The target is a bacterial GNAT family acetyltransferase.

Target sequence: MRPQFEPRRGSERMTIIKLFDNLTHREPVIALWEAIFGYETAHNSPGLVIDKKIAINDELFFVALLDAEVVGTTMAGYDGHRGWIYSVAVHPGHRKQGIGTSLVSHAERALIERGCVKINLQIAQGNESVAAFYSSLGYAEEKRVSMGKRIDENSSISSFSPDTNG

Starting minibinder: MIRKAERKLYALVRLLRRDGAYDPRAVFSYAPSDDRPEVELPPISPRKRRIAERHLKALGITRYRIRR

Backbone model:
């Protein structure tokens, strides 16, 4: 007995990029992100990230569907000065099919339509394959110090420490 | 509800398959603001390109490109 699957082959499948829909895409996107990124804090949780992006309502959250299955995502943002691309994810079983390139290209076009002339992104230190990917799309490394500050309910000013030196 | 752009994209895929010009690396999308279909084709042979461009024109799909 051959363990053959359904005979659905790559040549029979279609990839389409669409705007994220919270009713149908939410849970598959969360599962994809958990498999690829991992999450370390509550404010980085996939559900919270999605809720906040939806609340912005900028129509810059896209999914790639392979025959209705979510196989990739990208988010973009435009603050009037710079475009940003983030949360780019492609299911490992579907890489090297141009899905990541198409997701980024789609986000770039959406940013260009909004008047964006420069797009920034951040890559985890040491991730040479992702850096090579974006270099192939015309992105160049800019040597800058990246600085961040977490703002959350548990960020506190020491409330009764009379001596904070040290 | 299937968007008008989505129906055009499915029609394009059906025609490309019929004519032996479909490449599964192709990626389809549409602009959310104006429901216009978008097509990204991988590097393909001149024959497949001519077939694809004919069907793109017939379906009124003007936003397309061929990746390098």
């Amino acid at each position: 007995m051959r363990p053959q699957f359904e005979p659905r082959r790559g040549s029979e499948r279609m990839t389409i990029i669409k705007l994220f829909d919270n009713l149908t895409h939410r849970e598959p996107v969360i599962a994809l992100w958990e498999a690829i990124f991992g999450y370390e804090t509550a404010h980085n949780s996939p559900g919270l990230v999605i809720d906040k992006k939806i609340a912005i309502n900028d129509e810059l959250f896209f999914v790639a569907l392979l025959d209705a299955e979510v196989v990739g995502t990208t988010m973009a943002g435009y603050d009037g000065h710079r475009g940003w691309i983030y949360s780019v994810a492609v299911h490992p079983g579907h890489r090297k099919q141009g899905i990541g390139t198409s997701l980024v290209s789609h986000a770039e076009r959406a940013l260009i339509e909004r008047g964006c002339v420069k797009i920034n992104l951040q890559i985890a230190q040491g991730n040479e394959s992702v850096a090579a990917f974006y270099s192939s799309l015309g992105y160049a490394e800019e040597k800058r110090v990246s600085m961040g500050k977490r703002i959350d309910e548990n960020s506190s000013i020491s409330s009764f420490s009379p001596d904070t030196n040290g | 509800m299937i968007r008008k752009a989505e129906r055009k994209l499915y029609a394009l895929v059906r025609l490309l398959r019929r004519d032996g010009a479909y490449d599964p690396r192709a990626v389809f999308s549409y602009a959310p603001s104006d429901d216009r279909p978008e097509v990204e084709l991988p590097p393909i042979s001149p024959r497949k390109r001519r077939i694809a461009e004919r069907h793109l024109k017939a379906l009124g799909i003007t936003r397309y490109r061929i990746r390098r």

All structures and outcomes here are computed predictions, untested by experiment.

In the binder's first helix, E6 packs on the target's I16 and K18, forming a salt bridge with K18. Y30, in its first strand, rests on the same pair. Is predicted binding diminished in the E6D+Y30L mutant?

Result: Yes, greatly. The mutant cannot be placed reliably on the target. Aspartate may fall short of the lysine, and leucine lacks tyrosine's broad ring; either could be responsible.

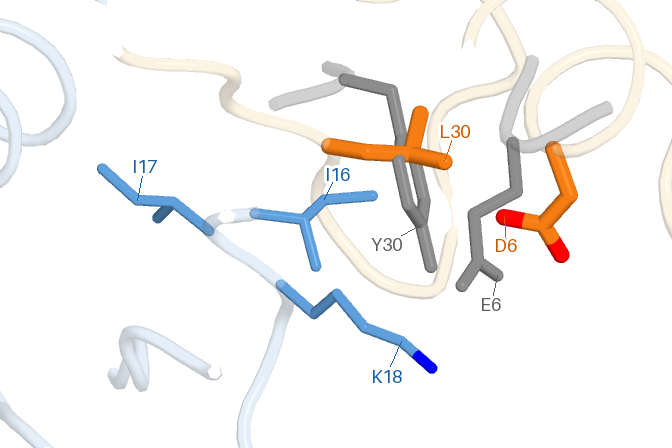
E6D+Y30L overlaid on the parent pose near target I16, I17 and K18, with old side chains gray, new ones orange and target residues blue. Only one of the repeated predictions is pictured each time, with dashes for its possible hydrogen bonds; only those that persist from model to model count as bonds in the text.

The binder's helical V13 contacts target M14, while E38, in its second strand, hydrogen-bonds to target H106 and pairs with R109. Does V13T+E38A weaken or strengthen the modelled association?

Result: It weakens it. T13 still meets M14, but A38 only grazes R109. Losing the carboxylate's interactions is the likelier cause, though the more polar threonine may contribute.

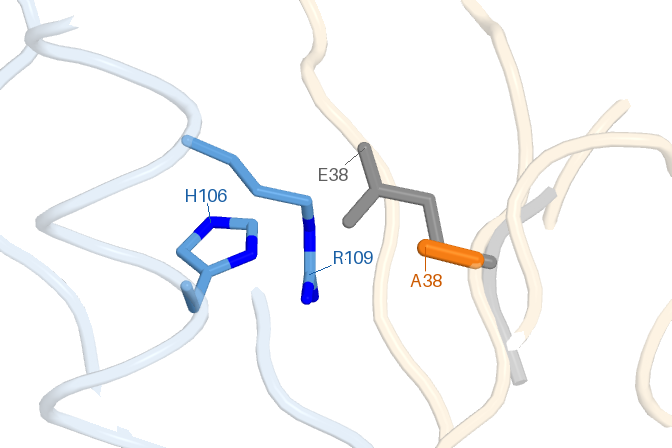
E38A with target H106 and R109.

The parent sequence still has E6 against the target's I16 and K18. Does E6P do anything to predicted binding at all?

Result: Yes, it weakens it sharply, leaving no dependable binding mode. Proline cannot form the salt bridge and has no amide hydrogen for helical bonding, so both contact and helix may suffer.

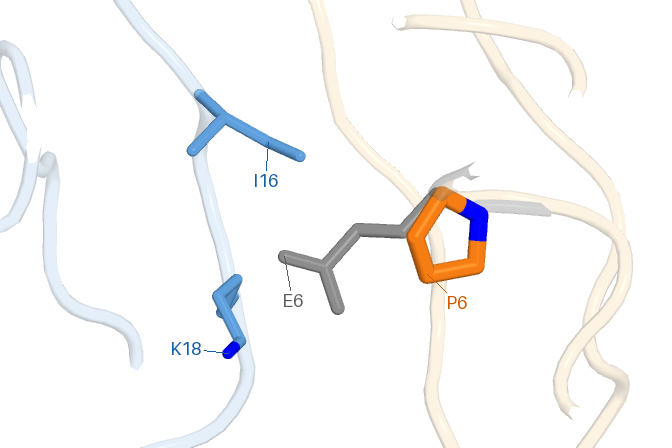
E6P overlaid on the parent pose near target I16 and K18.

The binder's loop residue R25 just brushes target Q97. Its strand residue F28 packs on target M14 and I16 and makes backbone hydrogen bonds with T15 and I17. Would R25H+F28A be expected to bind any differently from the parent sequence?

Result: Yes, far more weakly, with an uncertain placement. Suspicion falls mainly on F28A: alanine can still form backbone bonds, but it covers little hydrophobic surface and is less inclined to form a strand.

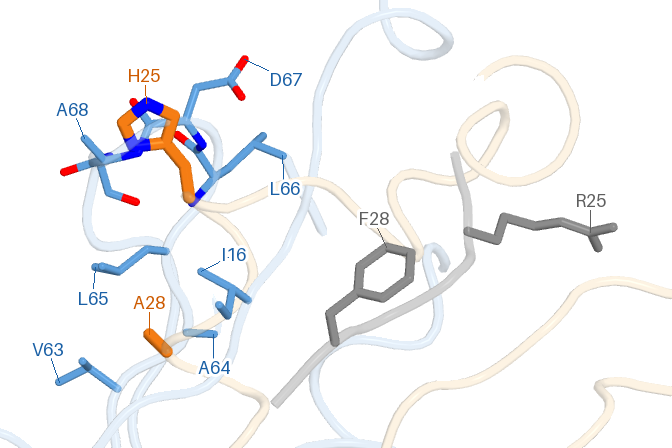
R25H+F28A overlaid on the parent pose near target I16 and the stretch from V63 to E69.

Binder V13 sits on target M14, and Y22, in a binder loop, hydrogen-bonds to the backbone of target R13. Does V13S+Y22H favour or disfavour binding in the prediction?

Result: It disfavours it, and no trustworthy arrangement emerges. Serine is a small, polar partner for methionine, and histidine is shorter than tyrosine, but their effects cannot be separated.

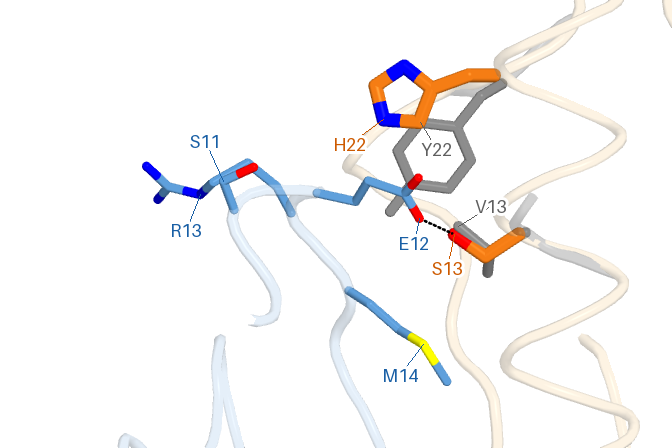
V13S+Y22H with target S11, E12, R13 and M14.

In the loops flanking the binder's first strand, A26 lightly touches target T15 and P32 lies against target L19. Evaluate A26S+P32D: is it predicted to be a better, worse or equivalent binder?

Result: A much worse binder, whose position is unresolved. Aspartate would put a charge beside a leucine and remove proline's rigidity, plausibly a greater disturbance than the added hydroxyl at 26.

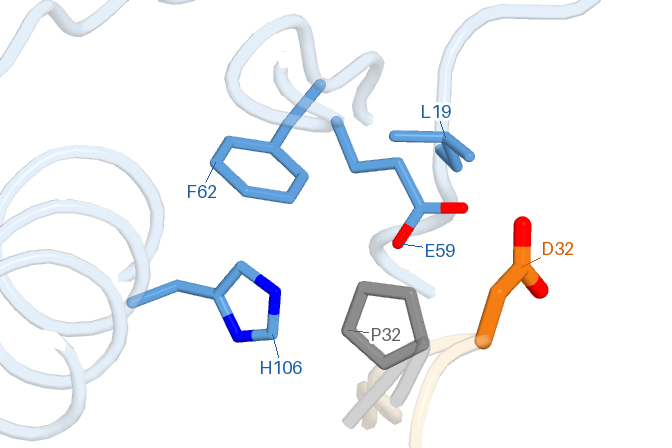
P32D overlaid on the parent pose near target L19, E59, F62 and H106.

Binder E6 forms a salt bridge with target K18, and R63, in the binder's third strand, forms one with target E113. Is computed binding diminished in E6D+R63Y?

Result: Yes, severely, and the docking is unreliable. Tyrosine removes one charge pair while aspartate may strain the other. Both mutants containing E6D fare badly, though neither tests it alone.

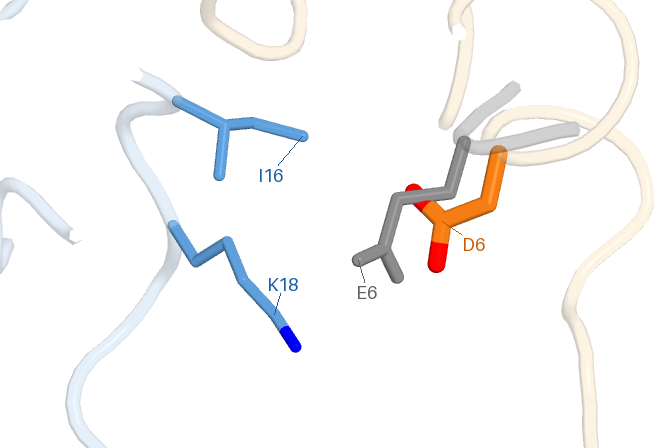
E6D overlaid on the parent pose near target I16 and K18.

Binder Y22 hydrogen-bonds to the backbone of target R13, whereas A31, just past the first strand, makes no lasting contact. Does Y22F+A31R weaken or strengthen the predicted association?

Result: It strengthens it greatly, and this mutant becomes the parent sequence. F22 packs on target E12 and R13, and R31 lies against target E113 and forms a salt bridge with it. Binder R63 gives up its own bridge to E113, E38 its bond to target H106, and E6 its packing on target I16. The long, positive arginine seems well placed to reach the target's helix, although F22 may share the credit.

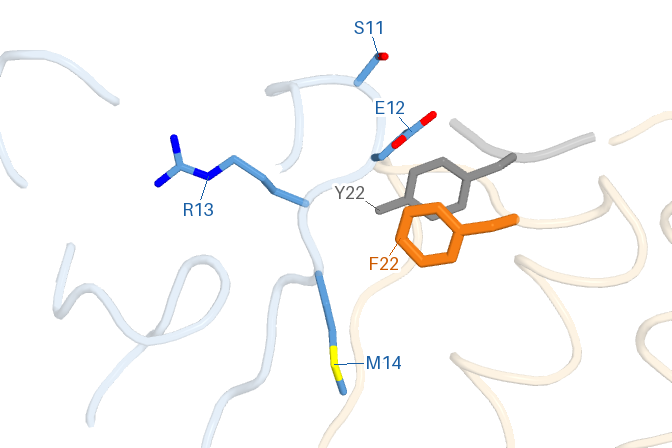
Y22F with target S11, E12, R13 and M14.

The binder's F22 now rests on target E12 and R13, and its E38 pairs with target R109. Does F22I+E38R do anything to modelled binding?

Result: Yes, it weakens it drastically, and no convincing complex forms. An arginine facing R109 would turn attraction into repulsion, and branched isoleucine may be a poor substitute for a flat ring.

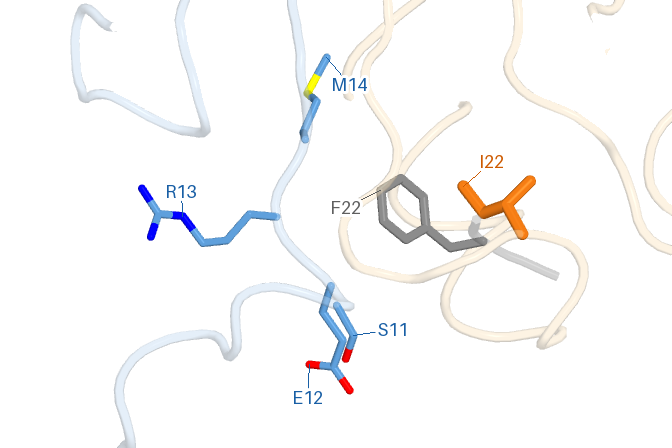
F22I overlaid on the parent pose near target S11, E12, R13 and M14.

E40, in the binder's second strand, initially bonded to target S102 but has no persistent contact in the current parent sequence. Would E40D be expected to bind any differently?

Result: Yes, more strongly, and E40D is carried forward. The shorter aspartate keeps the charge and only skims S102, so the contacts do not explain the gain.

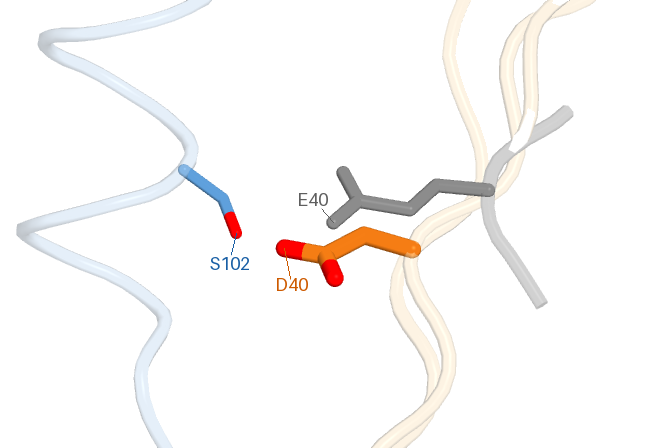
E40D with target S102.

V27, in the binder's first strand, packs on target T15, I17 and S102, and its loop residue S33 hydrogen-bonds to target E113. Does V27T+S33T favour or disfavour predicted binding?

Result: It strongly disfavours it. T27 keeps T15 and S102, even gaining a hydrogen bond to the serine, but loses I17. T33 loses the bond to E113 and merely brushes target E59. The new polar bond apparently cannot make up for what is lost at the two sites.

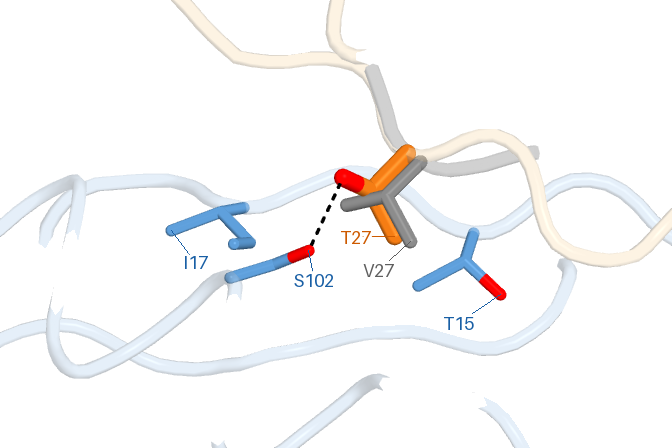
V27T with target T15, I17 and S102.

The binder's loop residue P24 contacts target S11, and its strand residue S29 contacts target I17. Evaluate P24R+S29I: a better, worse or equivalent binder in the prediction?

Result: A far worse binder, with no well-defined placement. Both replacements are bulkier, so isoleucine may crowd the paired strands, or arginine may fit the loop poorly.

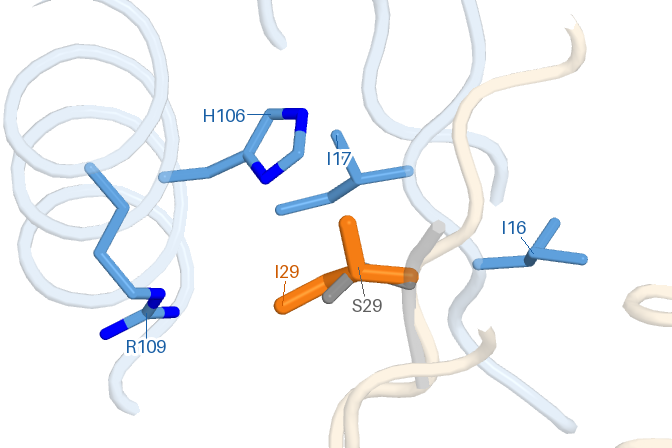
S29I with target I16, I17, H106 and R109.

Binder E38 lies against target R109 and forms a salt bridge with it. Is predicted binding diminished in the E38Q mutant?

Result: Yes, substantially. Q38 still packs on R109 and hydrogen-bonds to it, but the charge pair is gone. Elsewhere, binder S33 loses its bond to target E113, while R63 regains its bridge there and P32 picks up target F62. Since glutamine nearly matches glutamate in shape, the negative charge seems to be what matters, consistent with the earlier mutants carrying alanine and arginine here.

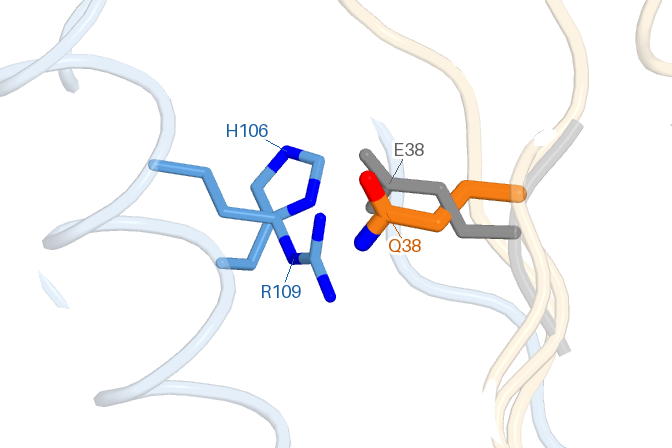
E38Q with target H106 and R109.

A5, in the binder's first helix, has no regular target contact. Binder R31 now packs on target F62, H106, R109, A110 and E113, hydrogen-bonding to H106 and pairing with E113 despite the nearby positive R109. Does A5N+R31A weaken or strengthen the computed association?

Result: It weakens it greatly, leaving the binder's position in doubt. Alanine cannot span that patch, which supports a central role for R31, although asparagine could also unsettle the binder's helix.

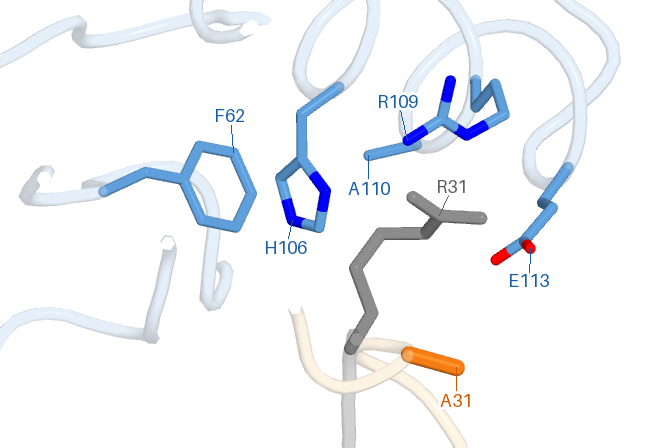
R31A with target F62, H106, R109, A110 and E113.

Near the binder's N-terminus, R3 makes no consistent contact, while P24 packs on target S11. Does R3Y+P24G do anything to predicted binding at all?

Result: Yes, it strengthens it, and both mutations join the parent sequence. Y3 likewise has no stable contact, but G24 forms a backbone hydrogen bond with the backbone of S11. Glycine offers flexibility and an amide hydrogen that proline lacks, making it the likelier contributor.

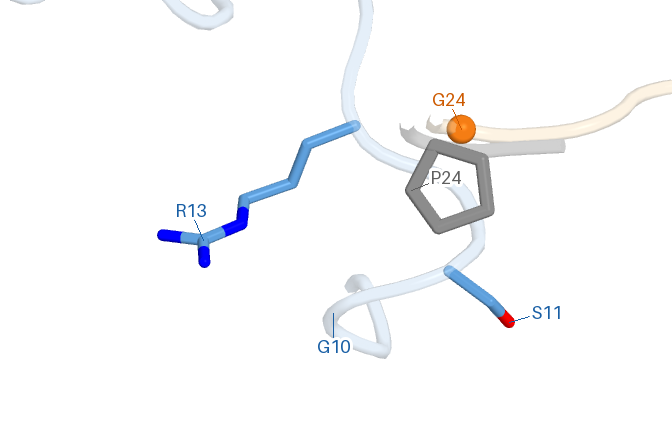
P24G with target G10, S11 and R13.

The binder's helical L9 makes only glancing contact with target M14 and I16, and its P32 packs on target L19. Would L9E+P32S be expected to bind any differently from the parent sequence?

Result: Yes, much more weakly, and the binder shifts. E9 packs on M14 and I16, while S32 only grazes target L19 and E59. Binder R25 gains contacts with target R13, M14 and Q97, but E6 loses its bridge to target K18, and R17 its bond to the backbone of target E12. A charge against hydrophobic residues and the loss of proline's packing could both be costly.

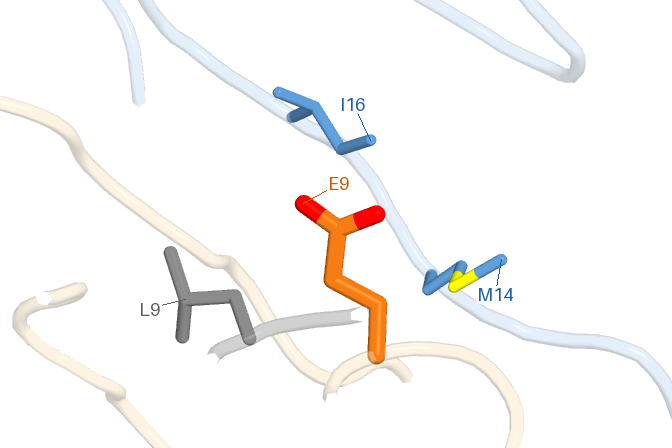
L9E with target M14 and I16.

The best design, predicted to bind far better than the start, carries R3Y+Y22F+P24G+A31R+E40D: MIYKAERKLYALVRLLRRDGAFDGRAVFSYRPSDDRPEVDLPPISPRKRRIAERHLKALGITRYRIRR

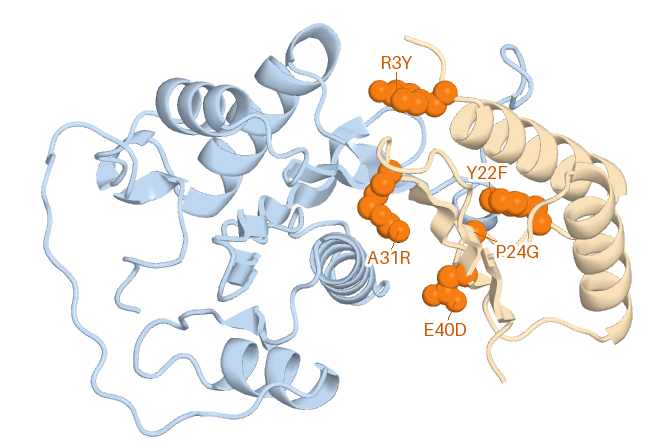
The final complex, with the target pale blue, the binder pale orange and side chains that differ from the start as orange spheres.

The predictions favour a binder whose strand, residues 27 to 30, pairs with the target's backbone at T15 and I17. Hydrophobic or aromatic side chains cover the surrounding surface: binder V27 on target I17, Y10, V13 and F28 on M14, Y30 on I16 and K18, and P32 on L19. Against the target's loop and short helix at S11 to R13, they favour an aromatic ring at binder position 22 and glycine at 24.

They also favour complementary charges with enough reach: binder E6 for target K18, E38 for R109, and R31 for E113, with S33 adding a hydrogen bond. Aspartate is preferred to glutamate at binder position 40, for unclear reasons.

The clearest things to avoid are proline at binder position 6 and loss of the negative charge at 38. Polar replacements at 9, 13, 27 and 32, bulk at 29, and smaller side chains at 6, 28, 30 and 31 also look unfavourable, though that evidence comes from paired mutations.